Biochemist: The target is an HTH arsR-type domain-containing protein from Actinomycetota, possibly one domain of it. Its site sets greasy side chains beside charged and polar ones, so how does a nanobody cover the former without stranding the latter away from water?

The target sequence is: MSIKPVVTQNTTAMTPGSDEGTFPTGPVAGVQQLLVALADPVRLEMVRRLRNTGVPMACAQLYDGINKSTATHHFKTLREAGITERLVIDGQTHQRLRADEVDAAVPGLLDSIVDSANREATARVGS

The starting nanobody is: QVKLQESGGGLVQPGGSLRLSCASSVPISSLLRMGWYRQAPGKQRELVAGIRRDGYTNYADSVKGRFTISRDDAKNTVFLQMNSLTTEDTAVYYCNAFREYDGRYEQYWGQGTQVTVSS

Predicted structure:
């Protein structure tokens, strides 16, 4: 006797509205691709902000000093690595850090990297 | 269905202080994050400060060292202590909350409270 899993989640923010053919759900990438995706200062800052806030962020809140087209390319790189996913909240595109999924794939990676990035950011505020 | 009510705004001189409060209609321990945004005339709404359910706080660079966000779970209230105010801090301040329910993210906003820093 098979039991169908009960779908306990149904969010409009998880599925519809953005890049219909590229919406997430893929596995988190292997460690090499994760490291490549995080090795860029813009993408590391995006991930740092997402981890620190702990909730999805509107795309415009994730970058400074670059144009939208450049930011979109960075968002795509993070999504293809399985680090983030795109969703729509209140009619605006947001990015969500897949923190639990990344931690399940490579335990401790995100927290180690973000903790270090936070310490570097604190040192910069003093300058 | 989450209602947020701000209070504590007003008129203050440069260098002064204000404390904003945001009361929630639900236990704030059930919310993923609460925070404060502000919007000056003709500008986009910007993040000021946030506090996660686990107590982690983050701030905009422009307010670090001057503003402090805190929470009181027993009162279902989040506070923003604003010190060393300047005219650049003049804005409507909005309380914000995020909730996860049944696999969905929901975002709620208060009505806003005016803060005016003027001589």
């Amino acid at each position: 006797m098979s039991i169908k899993p009960v779908v306990t989640q149904n969010t409009t923010a998880m599925t519809p509205g953005s890049d219909e053919g590229t919406f997430p759900t893929g596995p988190v990438a292997g460690v090499q691709q994760l490291l490549v995706a995080l090795a860029d200062p813009v993408r590391l800052e995006m991930v740092r902000r997402l981890r620190n806030t702990g909730v999805p962020m509107a795309c415009a809140q994730l970058y400074d000093g670059i144009n939208k087209s450049t930011a979109t390319h960075h968002f795509k790189t993070l999504r293809e690595a399985g680090i983030t996913e795109r969703l729509v909240i209140d009619g605006q595109t947001h990015q969500r850090l897949r923190a639990d999924e990344v931690d399940a794939a490579v335990p401790g990676l995100l927290d180690s990297i973000v903790d270090s990035a936070n310490r570097e950011a604190t040192a910069r505020v003093g300058s | 269905q989450v209602k947020l009510q701000e209070s504590g705004g007003g008129l203050v001189q440069p260098g002064g202080s204000l404390r904003l409060s945001c009361a929630s209609s639900v236990p704030i321990s059930s919310l993923l994050r609460m925070g404060w945004y502000r919007q000056a005339p003709g500008k986009q709404r910007e993040l000021v400060a946030g506090i996660r359910r686990d107590g982690y706080t983050n701030y905009a660079d422009s307010v670090k060292g001057r503003f402090t966000i805190s929470r009181d779970d027993a009162k279902n209230t989040v506070f923003l202590q604003m010190n060393s105010l300047t005219t650049e801090d003049t804005a409507v301040y909005y309380c914000n909350a995020f909730r996860e329910y049944d696999g969905r993210y929901e975002q709620y906003w208060g009505q806003g409270t005016q803060v005016t820093v003027s001589s």

Structural biologist: We can ask that of each replacement in the binder, numbering sequentially along each chain rather than by an antibody scheme. All structures and binding effects here are computed from a model's assessment of the interface, not measured.

Biochemist: What do Phe98→Lys and Gly103→Leu do in CDR3?

Structural biologist: Predicted binding is sharply reduced, and the mutant has no reliable pose. Phe98 lies against the target's Val55, Pro56 and Ile89, a nonpolar patch that probably suits a charge poorly. Gly103 only grazes the target's N-terminal stretch, but leucine could restrict the loop, so either may be responsible.

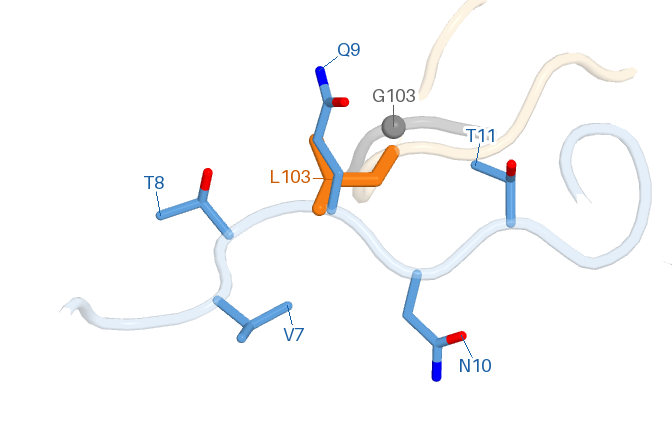
Gly103→Leu is overlaid on the earlier pose near target Val7 to Thr11, with the old residue gray, the new one orange and the target blue. Throughout, dashed lines are the polar contacts of just the one model drawn; the text counts only contacts that most of the models share.

Biochemist: And Phe98→Val with Asp102→Asn, also in CDR3?

Structural biologist: Predicted binding is greatly reduced, with no trustworthy placement. Valine is still hydrophobic, but may be too short to span the ring's patch. Asp102 merely brushes target Asn10, though losing its charge could also matter.

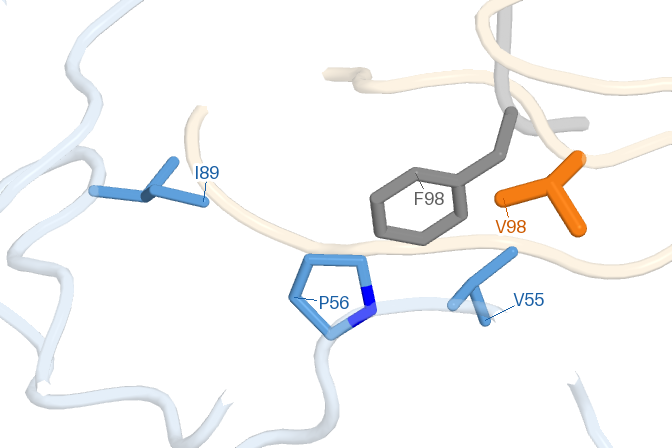
Phe98→Val is shown with target Val55, Pro56 and Ile89.

Biochemist: What about Arg52→Thr in CDR2 with Tyr105→Asp in CDR3?

Structural biologist: The pair leaves predicted binding much reduced and the pose uncertain. The binder's Arg52 hydrogen-bonds to the backbone of target Arg51 and Asn52, at a helix end, and threonine lacks that reach. Tyr105 rests on target Pro56, Leu87 and Arg96; aspartate might attract the arginine but offers little nonpolar surface.

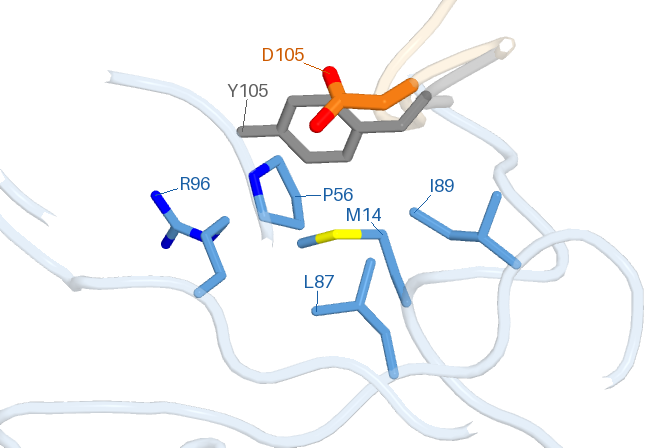
Tyr105→Asp is overlaid on the earlier pose beside target Pro56, Leu87 and Arg96.

Biochemist: Suppose we take Arg33→Leu in CDR1 with Tyr105→Leu.

Structural biologist: Again predicted binding is heavily reduced, without a dependable pose. Arg33 touches target Thr53 and Val55 and hydrogen-bonds to the Thr53 backbone, which a leucine side chain cannot do. At 105, leucine keeps the greasiness but loses the flat face.

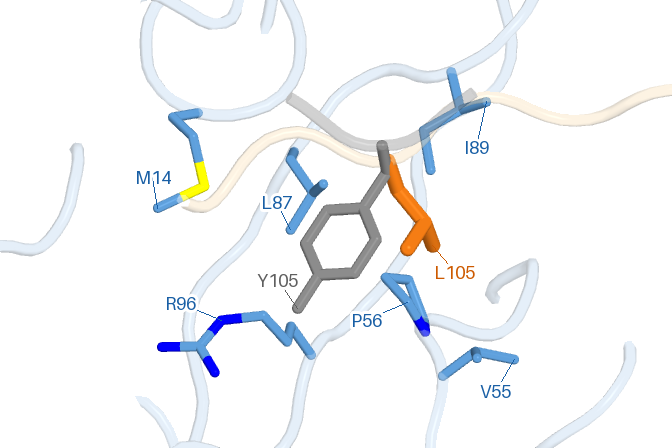
Tyr105→Leu is overlaid on the earlier pose among target Pro56, Leu87, Ile89 and Arg96.

Biochemist: How do Arg52→Ser and Gly103→Ile fare?

Structural biologist: They bring a large reduction in predicted binding, and no credible complex. Serine is probably too short for arginine's backbone partners, while branched isoleucine may strain CDR3.

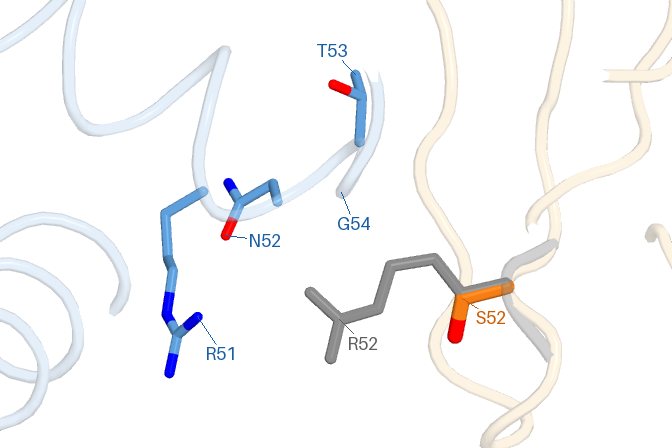
Arg52→Ser is overlaid on the earlier pose beside target Arg51 to Gly54.

Biochemist: And Arg52→Lys with Gln107→Glu in CDR3?

Structural biologist: Predicted binding is strongly reduced, and the placement is unresolved. Lysine keeps the charge but lacks the guanidinium group that can donate to several carbonyls at once. Gln107 hydrogen-bonds to target Asp90, which glutamate could repel.

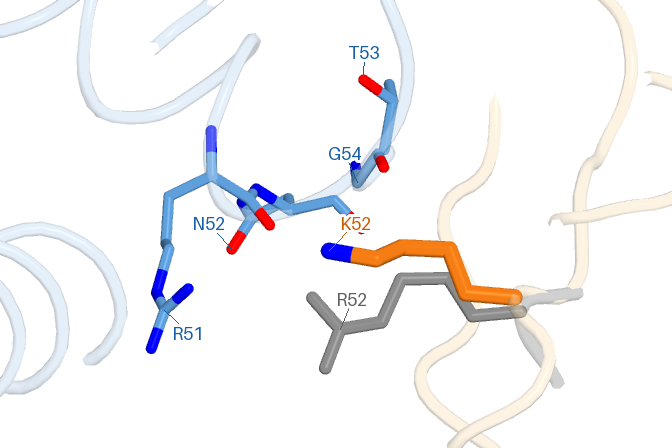
Arg52→Lys is overlaid on the earlier pose beside target Arg51 to Gly54.

Biochemist: What comes of Leu32→Phe in CDR1 and Arg104→Lys in CDR3?

Structural biologist: This mutant's predicted binding is also much reduced. Phe32 meets target Val55 as leucine does, but Lys104 drops arginine's contacts with target Asn10 and Thr11, including a backbone hydrogen bond. The nanobody shifts, losing hydrogen bonds from its Arg52 to target Arg51 and its Tyr56 to target Asn52. New contacts, including a salt bridge from binder Asp61 to target Arg48, apparently cannot compensate.

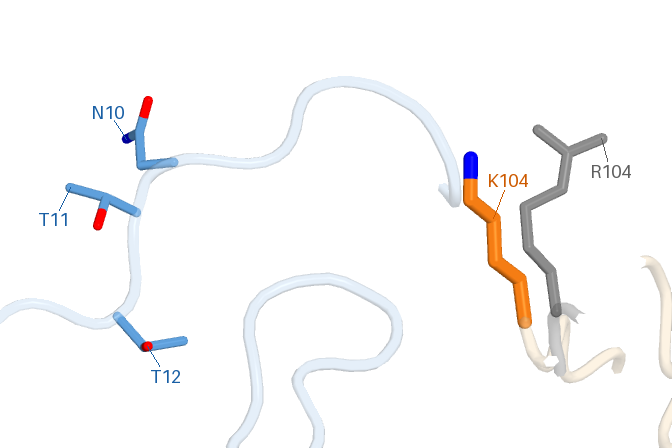
Arg104→Lys is shown with target Asn10, Thr11 and Thr12.

Biochemist: What about Phe98→Tyr with Gln107→Leu?

Structural biologist: Predicted binding is reduced by a wide margin, leaving no convincing pose. Tyrosine brings a hydroxyl to the nonpolar patch, and leucine cannot hydrogen-bond to target Asp90. Either could be costly.

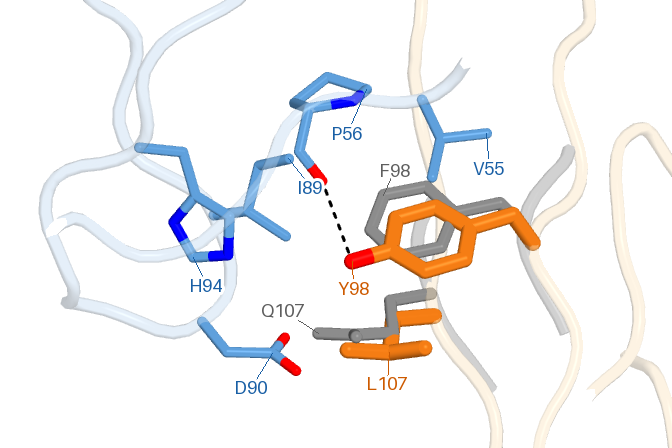
Phe98→Tyr and Gln107→Leu are shown with target Val55, Pro56, Ile89, Asp90 and His94.

Biochemist: And Arg52→Lys paired with Gly103→Glu?

Structural biologist: A steep reduction is predicted, with the complex poorly defined. Lysine now accompanies two losses, suggesting that charge alone cannot replace arginine's backbone bonds. Still, glutamate adds bulk and charge where glycine has neither.

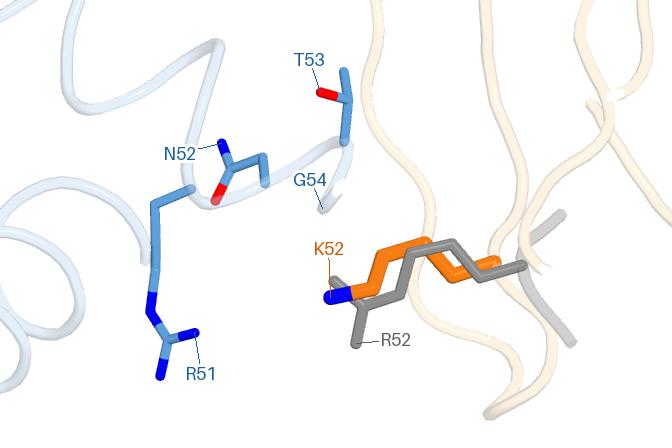
Arg52→Lys is shown with target Arg51 to Gly54.

Biochemist: How about Leu32→Phe with Arg52→Asn?

Structural biologist: Predicted binding ends up far reduced, with no settled pose. Asparagine can donate hydrogen bonds but has a short reach, and phenylalanine adds bulk beside target Val55. None of these mutants displaces the starting design as the current lead.

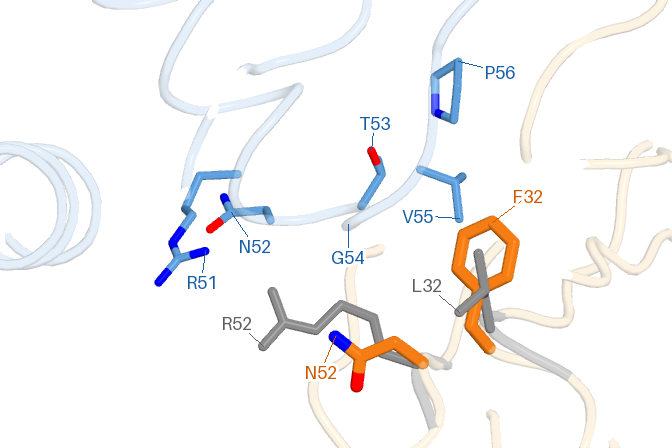
Arg52→Asn and Leu32→Phe are overlaid on the earlier pose along target Arg51 to Pro56.

Biochemist: What happens with Arg33→Thr and Asp102→Gly?

Structural biologist: Predicted binding is essentially unchanged, so the current lead stays. Thr33 keeps the contact with target Val55 but not the bond to Thr53, and Gly102 has no lasting contact. The pose shifts and binder Asn58 gains a hydrogen bond to the backbone of target Asn52, perhaps offsetting the loss.

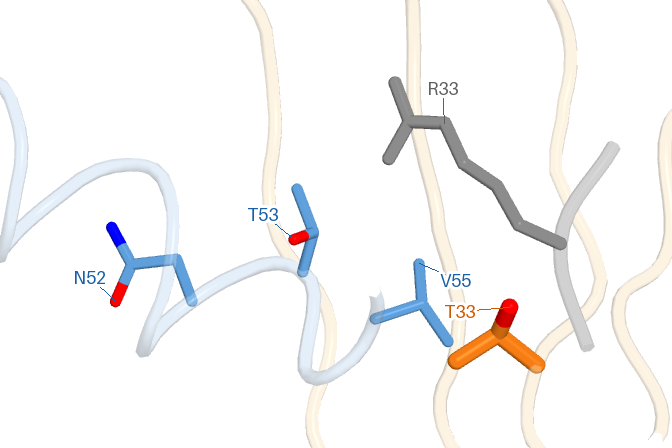
Arg33→Thr is shown with target Asn52, Thr53 and Val55.

Biochemist: And Tyr56→Phe in CDR2 with Phe98→Trp?

Structural biologist: Predicted binding is improved, and this mutant becomes the current lead. Trp98 covers the same target Val55, Pro56 and Ile89, possibly more fully with its larger ring. The binder's Phe56 still leans on target Asn52 but gives up tyrosine's hydrogen bonds to Asn52 and Asn118, and the bond from Gln107 to target Asp90 also goes. Those bonds seem dispensable here, but neither replacement can be credited alone.

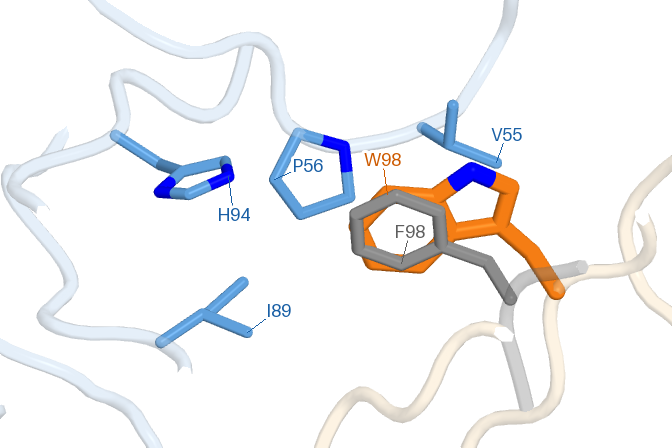
Phe98→Trp is shown with target Val55, Pro56, Ile89 and His94.

Biochemist: From that lead, what do Trp98→Met and Tyr105→Asn do?

Structural biologist: They leave predicted binding severely reduced, with no reliable placement. Both rings bordering target Pro56 disappear. Flexible methionine and small, polar asparagine probably cover that surface poorly.

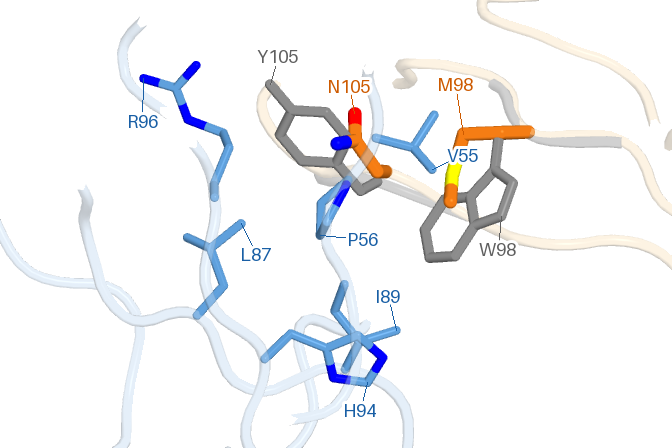
Tyr105→Asn and Trp98→Met are overlaid on the earlier pose near target Val55, Pro56, Leu87, Ile89 and Arg96.

Biochemist: And Trp98→Arg with Tyr101→His in CDR3?

Structural biologist: Predicted binding is markedly reduced, and the pose is doubtful. Tyr101 has no persistent target contact, so suspicion falls on putting a charge against the nonpolar patch, though histidine could affect the loop.

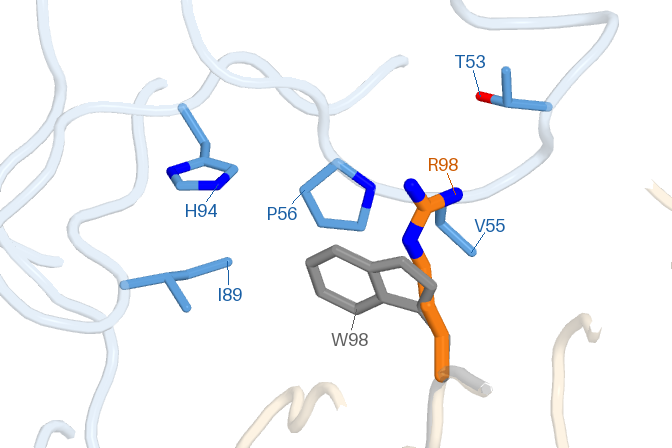
Trp98→Arg is overlaid on the earlier pose near target Val55, Pro56 and Ile89.

Biochemist: What about Met34→Ile in CDR1 and Arg99→Thr in CDR3?

Structural biologist: Here predicted binding is improved, and both carry forward into the current lead. Neither position holds a stable target contact before or after, so contacts do not explain the gain. The pose shifts, perhaps because these beta-branched residues alter how the loops sit.

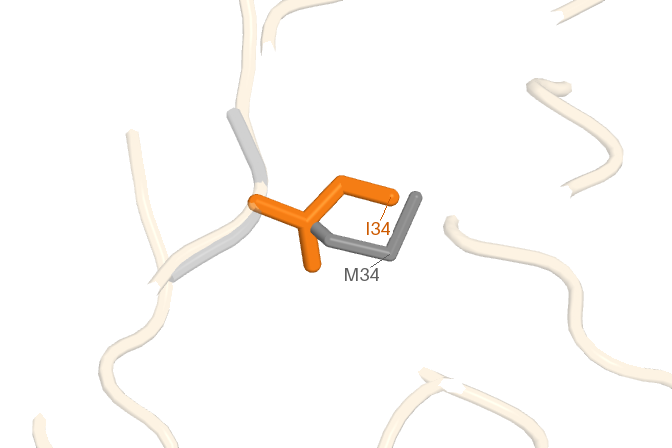
Met34→Ile is shown with no target residue close enough to draw.

Biochemist: And Arg33→Ser with Trp98→Phe?

Structural biologist: The result is about unchanged predicted binding, and the current lead stands. Phe98 retains tryptophan's three partners. Ser33 loses the backbone bond and only skims target Thr53 and Val55, while binder Asn58 picks up contact with Thr53 and a bond to the Asn52 backbone. Either ring therefore seems workable at 98.

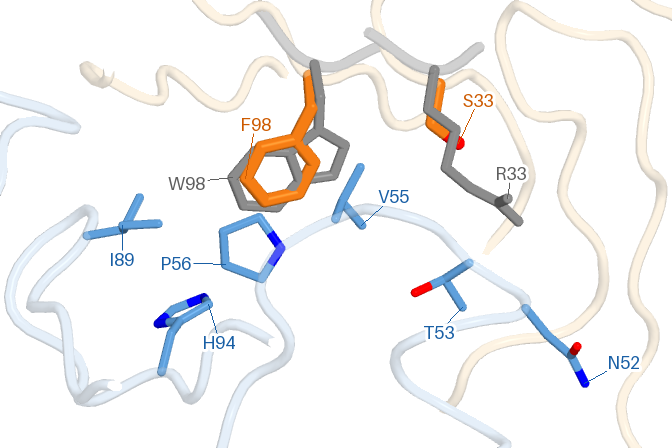
Trp98→Phe and Arg33→Ser are shown with target Asn52, Thr53, Val55, Pro56 and Ile89.

Biochemist: Which design comes out best overall?

Structural biologist: The one carrying Met34→Ile, Tyr56→Phe, Phe98→Trp and Arg99→Thr. Its predicted binding is greatly improved over the start, and its interface is confidently modelled.

Its sequence is: QVKLQESGGGLVQPGGSLRLSCASSVPISSLLRIGWYRQAPGKQRELVAGIRRDGFTNYADSVKGRFTISRDDAKNTVFLQMNSLTTEDTAVYYCNAWTEYDGRYEQYWGQGTQVTVSS

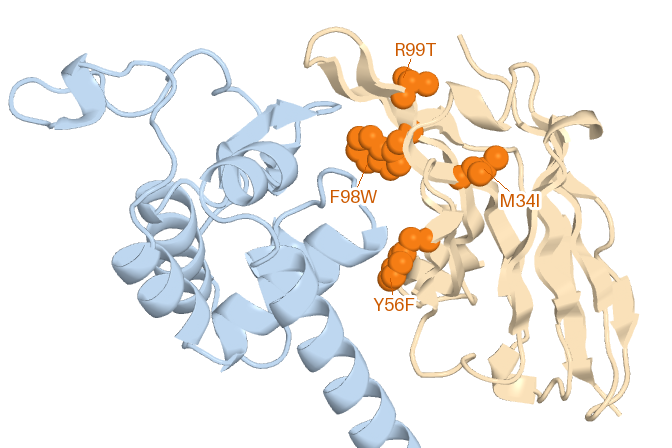
The whole final complex shows the target in pale blue, the binder in pale orange and the changed side chains as orange spheres.

Biochemist: So what does this target want from a binder?

Structural biologist: With the caution that every replacement comes paired, the predictions favor two aromatic rings around target Pro56. One is tryptophan or phenylalanine at binder 98, also covering Val55 and Ile89. The other is Tyr105, against Leu87 and Arg96, and hydrogen-bonded to that arginine in the best design.

They also favor arginine at binder 52, bonding to the helix backbone despite the like charge of target Arg51 nearby. Around this core, binder Leu32 meets Val55, Phe56 meets Asn52, and Gln107 again bonds to Asp90. Ile34 and Thr99 are favored together, while position 33 can accept small polar residues.

The things to avoid are charged or nonaromatic side chains at 98, losing the ring at 105, and replacing Arg52, even with lysine. More tentatively, avoid added bulk at 32 or 103, and leucine or glutamate at 107.